Designing a minibinder for a phosphosugar-binding transcriptional regulator from Bacilli

Target sequence, possibly one domain of the protein: MESVYAHIQKNYDELSSTEQLAIDYILKYPDLANLKLKIIQEALHISAPTIIRAIKKLDFKSFTEFKYALLNGHQRQIQMKTEADYASILTIMREDVEKTLAMMDETAVKQIANHILSARRIFCVGIGSSATVANSFNHKLKNLGLWSNDYTEVFPIRDIPDIARPEDCIIVFSLSGAESQIVKVISEVKVKGCQIISVTGFSSNPLVSLSDIALMTHQSVQNRKKLRSRLMLTVASEVIFETILLLKTT

Starting binder sequence: NEEIKERIEFLEEVLIEANDYYQEVLREYKKGGGKFDKEQFKRFREIMLKYMNKIRKEIRALRKELKKQ

Co-folded model of the target and the binder:
Amino acid sequence: MESVYAHIQKNYDELSSTEQLAIDYILKYPDLANLKLKIIQEALHISAPTIIRAIKKLDFKSFTEFKYALLNGHQRQIQMKTEADYASILTIMREDVEKTLAMMDETAVKQIANHILSARRIFCVGIGSSATVANSFNHKLKNLGLWSNDYTEVFPIRDIPDIARPEDCIIVFSLSGAESQIVKVISEVKVKGCQIISVTGFSSNPLVSLSDIALMTHQSVQNRKKLRSRLMLTVASEVIFETILLLKTT
Amino acid sequence: NEEIKERIEFLEEVLIEANDYYQEVLREYKKGGGKFDKEQFKRFREIMLKYMNKIRKEIRALRKELKKQ
């Protein structure tokens, strides 16, 4: 979980002066992929054992392992820069939609739609940026005359186990599928025997593991912690809703 | 290799959180002030133990894959 740069900063003061020089040189080197120990030795007039000792003090087994860890951080920066290009934005969004639709398994989606149509009550759950997906889906279900509510804040979500019954259906929208407050509520609701549906990003996650049916979506890598898109969750929700409409006339 | 190690670390953190929550509910049940009656707690325990075991199996599979490399 800790970045290689944060780890280096944390342990930097335990390095000797010459070891710090070696690490500083490596961090500043413009063509990291082609960096060799010999280059560092010649530039700084220090021995290979000194460089290796610095790397081992930072808990890496070798110069190659250390370089690989740094290159992974550099590659993420390159991907982020490429995604900022306008033409790339349109291409990536188109591909995400196409891949997400390809993941919408007909059998799974029809099962979800049937669970929603047969449920006494539907709880549409989502927090943060996923709240709008849950809210929108709830509004569509209400327009069909279904007994549904959206639950978009932590305190009301925590009350769901107190009122949910086995005849009810819970549908959760969550990009990560790992929000601990939602996972706790879902585990409690599962004790009640409710049908649990989750719509998540493409990953093995806690909500998928606890759900009776899960749909995963494809979202291209976004190298930012805030303002991550939930568009693909909305796409999945539309596929579910259109399938509900299809099945409702039968 | 490094992607597999990151995945294992993530799953280990998920397992720690799941166990901490299970122990919290167990403590509340033993005090008699918890959310669950006897039958509900029995079902909760079954659900959580299955969930945690599923995570443990995935971690073992990833560790085996990492060892082959």

All structures and binding effects described here are predictions; none come from measurements.

Trial 1. Q: Do F36H and Q40H undermine what the starting design is predicted to do well? A: Yes, they undermine it. The binder's loop residue Phe36 and its helix 2 residue Gln40 both rest against the target's Val191, and with histidines there the binder cannot be placed reliably. A polar ring may be a poor partner for valine, though either substitution could be responsible. The starting design remains the running best.

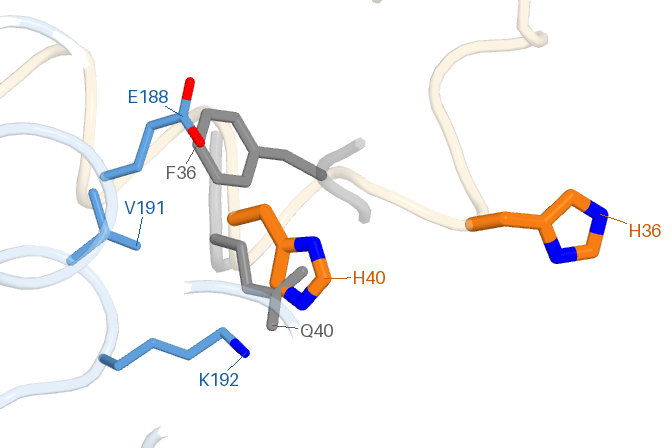
Q40H and F36H near the target's Glu188, Val191 and Lys192, with old side chains gray, new ones orange and target residues blue. These views use one predicted model apiece and draw its polar contacts as dashes; some don't hold up in repeat predictions, and the text doesn't count them.

Trial 2. Q: Is the predicted interaction with the target likely to be reinforced by E58Q? A: No, it is likely left about as is. In helix 2, Glu58 hydrogen-bonds to the target's Ser204. With the neutral Gln58, the binder repositions and this residue only grazes the target's Ser17, Gln20 and Ser204. Neither the charge nor that bond appears essential, and the running best keeps Glu58.

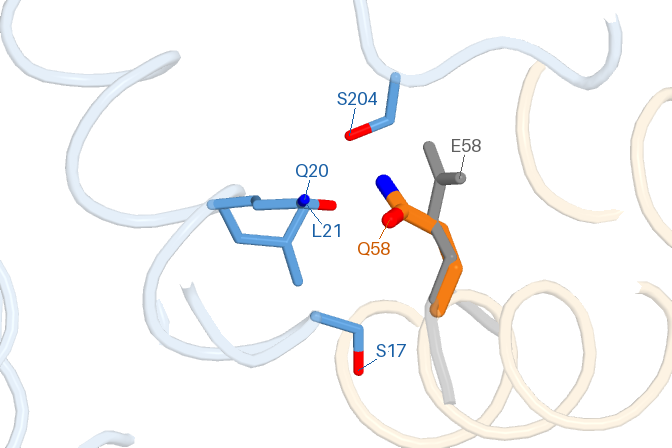
E58Q with the target's Ser17, Gln20, Leu21 and Ser204.

Trial 3. Q: If F36L and I47L were the only differences from the running best, would predicted binding remain the same? A: No, it would decrease. Phe36 lies against the target's Val191, and Ile47 in helix 2 against its Lys190 and Val191. The double leucine variant has no dependable placement. Both positions stay hydrophobic, so shape may matter at one or both. The pair is dropped.

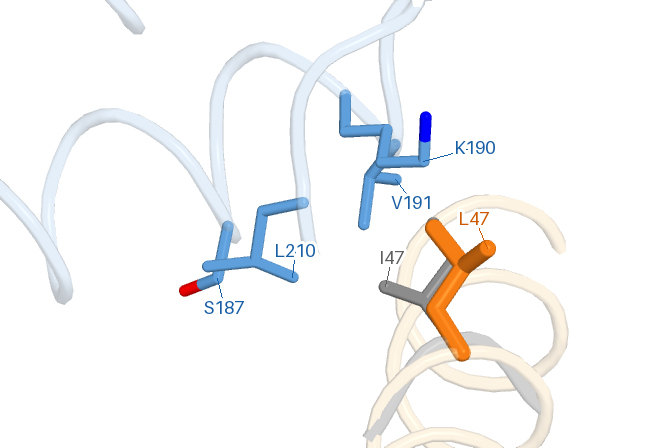
I47L with the target's Ser187, Lys190, Val191 and Leu210.

Trial 4. Q: With R7W and I47S, is modelled binding tightened or loosened? A: Loosened, by the look of it. Arg7 in helix 1 touches the target's Ser204 and hydrogen-bonds to its backbone, while Ile47 covers Lys190 and Val191. The variant's position is too uncertain to read contacts from. Tryptophan is bulky and rigid, and serine gives up hydrophobic surface, so either could hurt. Neither is kept.

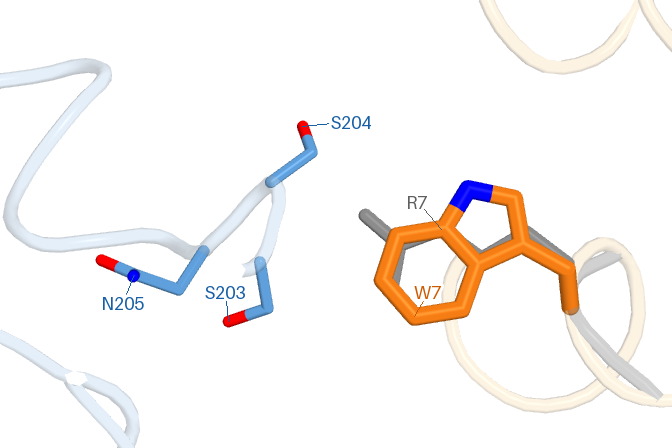
R7W with the target's Ser203, Ser204 and Asn205.

Trial 5. Q: Does Q40E undermine what the running best is predicted to do well? A: No, it builds on it. Glu40 retains the contact Gln40 makes with the target's Val191 and adds a salt bridge to Lys192 as the binder settles differently. A negative charge on a side chain of nearly the same shape plausibly suits the neighboring lysine. This variant becomes the running best.

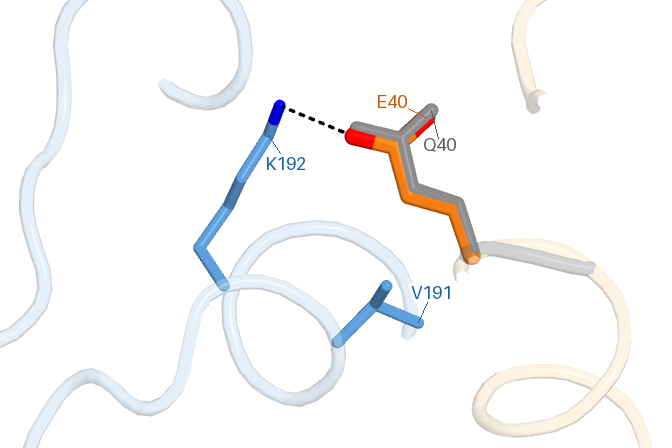
Q40E with the target's Val191 and Lys192.

Trial 6. Q: Is the predicted interaction likely to be reinforced by D20Y and F44L? A: No, it is likely undermined, and badly. In the running best, Asp20 of helix 1 meets the target's Pro49, and Phe44 of helix 2 leans on its Val191. No trustworthy arrangement emerges for the variant. Tyrosine may crowd the first site, or leucine may underfill the second. Both are discarded.

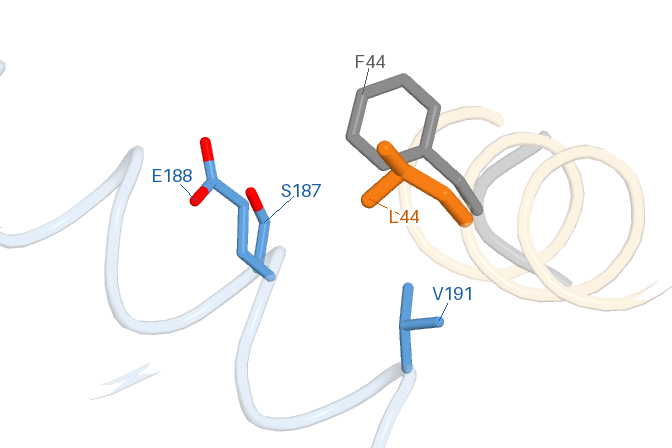
F44L with the target's Ser187, Glu188 and Val191.

Trial 7. Q: If E13K and E17I were the only differences from the running best, would predicted binding remain the same? A: No, it would decrease sharply. In helix 1, Glu13 touches the target's Leu37, Ile52, Ser62 and Phe63, and hydrogen-bonds to the Phe63 backbone. Glu17 touches Ile52 and forms a salt bridge with Lys56. The variant cannot be positioned with confidence. Reversing one charge and removing the other probably forfeits these polar links, though the effects cannot be separated. Both glutamates stay.

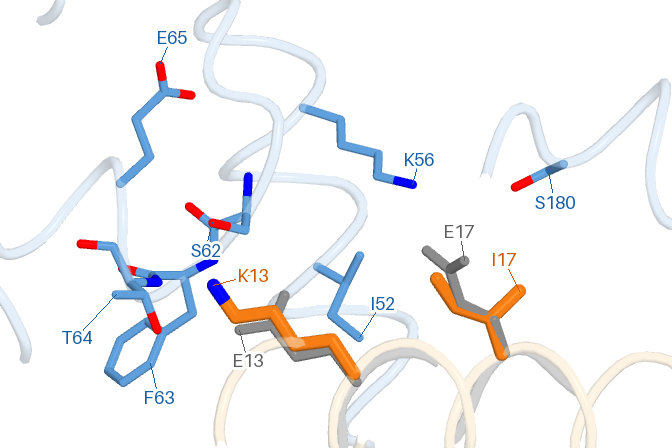
E17I and E13K with target residues including Ile52, Lys56, Ser62 and Phe63.

Trial 8. Q: With K54S, is modelled binding tightened or loosened? A: Tightened, by the look of it. Lys54 in helix 2 only brushes the target's Ser209, and Ser54 does the same, so the contacts do not explain the gain. Shedding a long, charged side chain at the interface edge may help. Ser54 joins the running best.

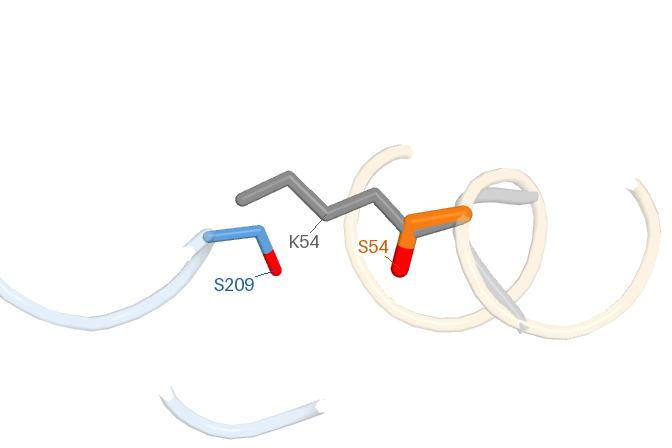
K54S with the target's Ser209.

Trial 9. Q: Do V14A and K67A undermine what the running best is predicted to do well? A: No, the variant keeps pace. Position 14 in helix 1 skims the target's Ala178 as either valine or alanine, and position 67 in helix 2 has no lasting target contact either way. The binder's Phe10 gains a contact with the target's Ser176, to no clear benefit. The trimmed side chains seem to contribute little, and the running best is unchanged.

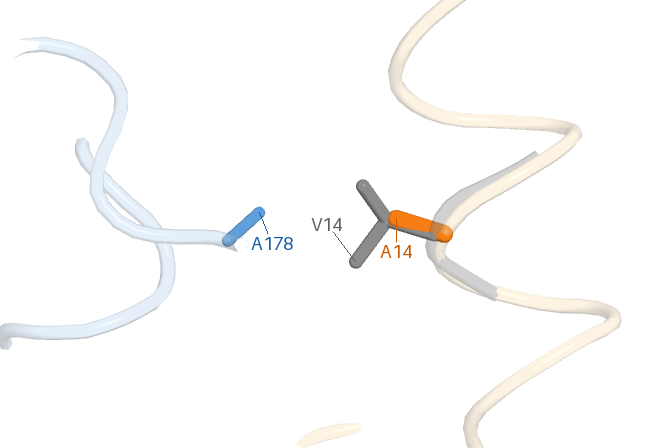
V14A with the target's Ala178.

Trial 10. Q: Is the predicted interaction likely to be reinforced by V14A, I55V and E58N? A: Yes, likely reinforced. Ala14 still skims the target's Ala178, but the binder moves. In helix 2, Val55 sits against the target's Pro206, whereas Ile55 has no consistent partner, and Asn58 meets Ser204 more fully than Glu58 does. The binder's Glu6 gains a salt bridge to Arg228, Arg7 a hydrogen bond to the Ser176 backbone, and Phe10 a contact with Ser176, while its Lys35 stops resting against Glu188. Shorter side chains may let the helices seat better, but no single substitution can be credited. All three are carried forward.

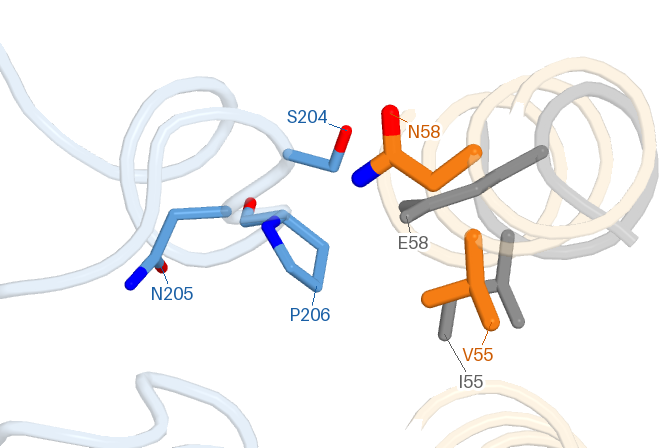
E58N and I55V with the target's Ser204, Asn205 and Pro206.

Trial 11. Q: If F10P were the only difference from the running best, would predicted binding remain the same? A: No, it would decrease. Phe10 lies against the target's Ser176 and Ala178, while Pro10 keeps no regular contact. As the binder shifts, Lys35 regains its contact with the target's Glu188, but the Glu6 bridge to Arg228 and the Arg7 bond to Ser176 disappear. Proline lacks a backbone hydrogen-bond donor and probably distorts helix 1. It is not adopted.

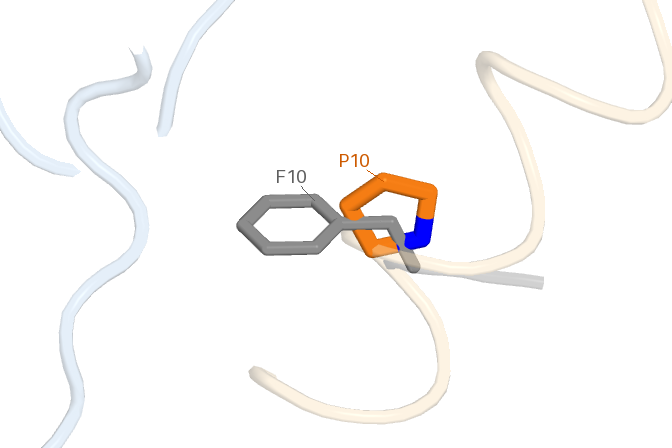
F10P, with no target residue close enough to be drawn.

Trial 12. Q: With F10V and E17D, is modelled binding tightened or loosened? A: Tightened, by the look of it. Val10 gives up the contact Phe10 makes with the target's Ser176 and only grazes Ala178, while Asp17 touches Ser180 just as Glu17 does. Elsewhere, the binder's Ala14 now nestles against Ala178, and its Tyr51 hydrogen-bonds to the backbone of the target's Gly177. The ring at position 10 thus seems dispensable, and a smaller side chain that keeps the helix intact may allow a closer fit, though Asp17 could also be responsible. Both enter the running best.

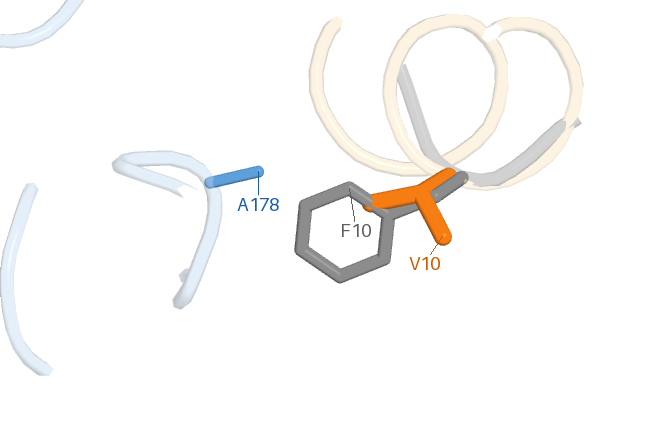
F10V with the target's Ala178.

Trial 13. Q: Does K50R undermine what the running best is predicted to do well? A: No, it keeps pace. Lys50 in helix 2 rests on the target's Ser209, which Arg50 touches only lightly. Both are long and positively charged, and this contact appears to matter little. Lys50 stays.

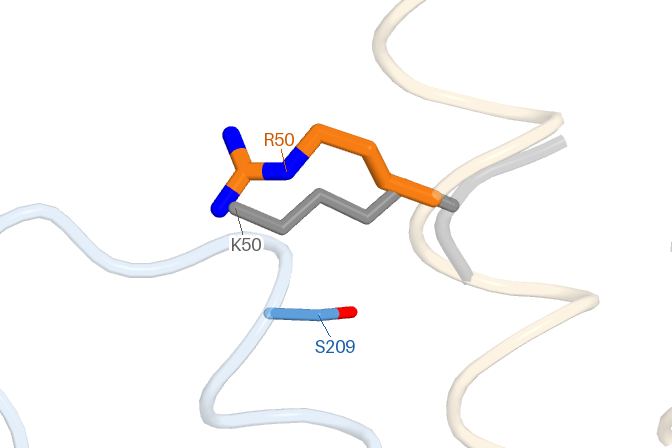
K50R with the target's Ser209.

Trial 14. Q: Is the predicted interaction likely to be reinforced by K64I? A: No, it is likely left about as is. Neither Lys64 nor Ile64, late in helix 2, engages the target consistently, so the added hydrophobic surface seems to find no partner. The running best retains Lys64.

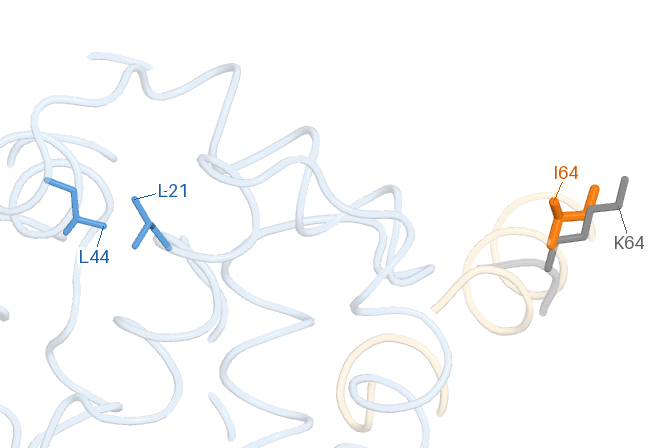
K64I with the target's Leu21 and Leu44.

Trial 15. Q: If R7Y, S54A and R63K were the only differences from the running best, would predicted binding remain the same? A: No, it would decrease. Tyr7 preserves Arg7's contacts with the target's Ser176 and Phe202, including the Ser176 backbone bond, and adds a bond to the Ser204 backbone. However, Ser54 rests against the target's Pro206, whereas Ala54 merely brushes Ser209. Position 63 in helix 2 remains unengaged. The binder's Tyr51 loses its bond to Gly177, and Asn58 trades its bond to Ser204 for one to that residue's backbone. The losses may outweigh the gains, but blame cannot be assigned to one substitution. None is kept.

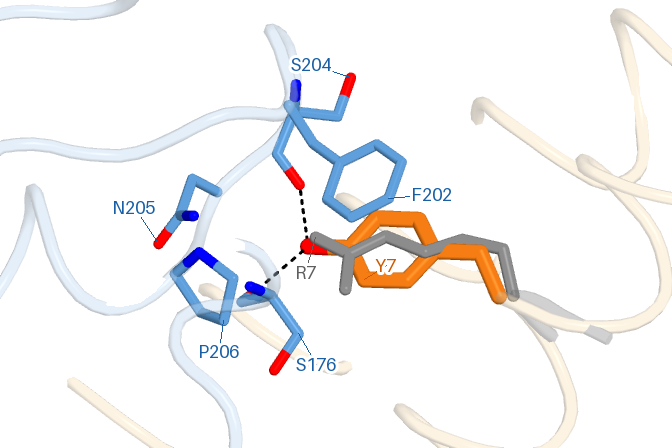
R7Y with the target's Ser176, Phe202, Ser204, Asn205 and Pro206.

The overall best is the design from trial 12, which carries F10V, V14A, E17D, Q40E, K54S, I55V and E58N. It is predicted to bind far better than the starting design, with a confidently modelled interface.

Final binder sequence: NEEIKERIEVLEEALIDANDYYQEVLREYKKGGGKFDKEEFKRFREIMLKYMNSVRKNIRALRKELKKQ

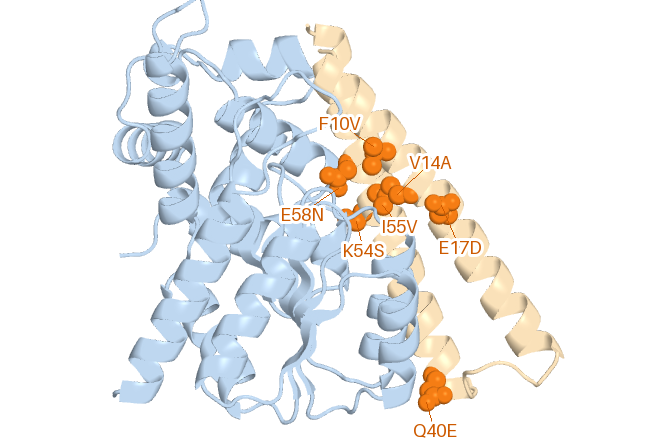
The final complex, with the target pale blue, the binder pale orange and side chains that differ from the start as orange spheres.

What does this target want from a binder? The predictions favor hydrophobic cover for its Val191, supplied by the binder's Phe36, Phe44 and Ile47. Glutamate suits position 40 beside them, although its bridge to Lys192 is not seen in the final model. Around the target's Pro206, they favor the binder's Leu11 and compact Ser54 and Val55, along with Tyr51, whose ring also reaches Val183 and Leu210 while it hydrogen-bonds to the Gly177 backbone. Small side chains at binder positions 10 and 14 suit the target's Ala178, with Asp17 beside Ser180.

Polar partners complete the modelled interface. The binder's Glu3 and Glu6 pair with the target's Arg228, Tyr21 and Lys35 with Glu188, and Asn58 with Ser204, while Arg7 and Arg43 bond to the backbone at Ser176 and Val191 respectively. Apart from Arg7 and Asn58, these positions are never varied here.

The predictions argue against proline at binder position 10. They also discourage replacing Phe36, Phe44, Ile47 or Arg7, or removing the negative charges at 13 and 17, though that evidence comes only from combined substitutions. The changes tried at binder positions 50, 64 and 67 offer no clear predicted benefit.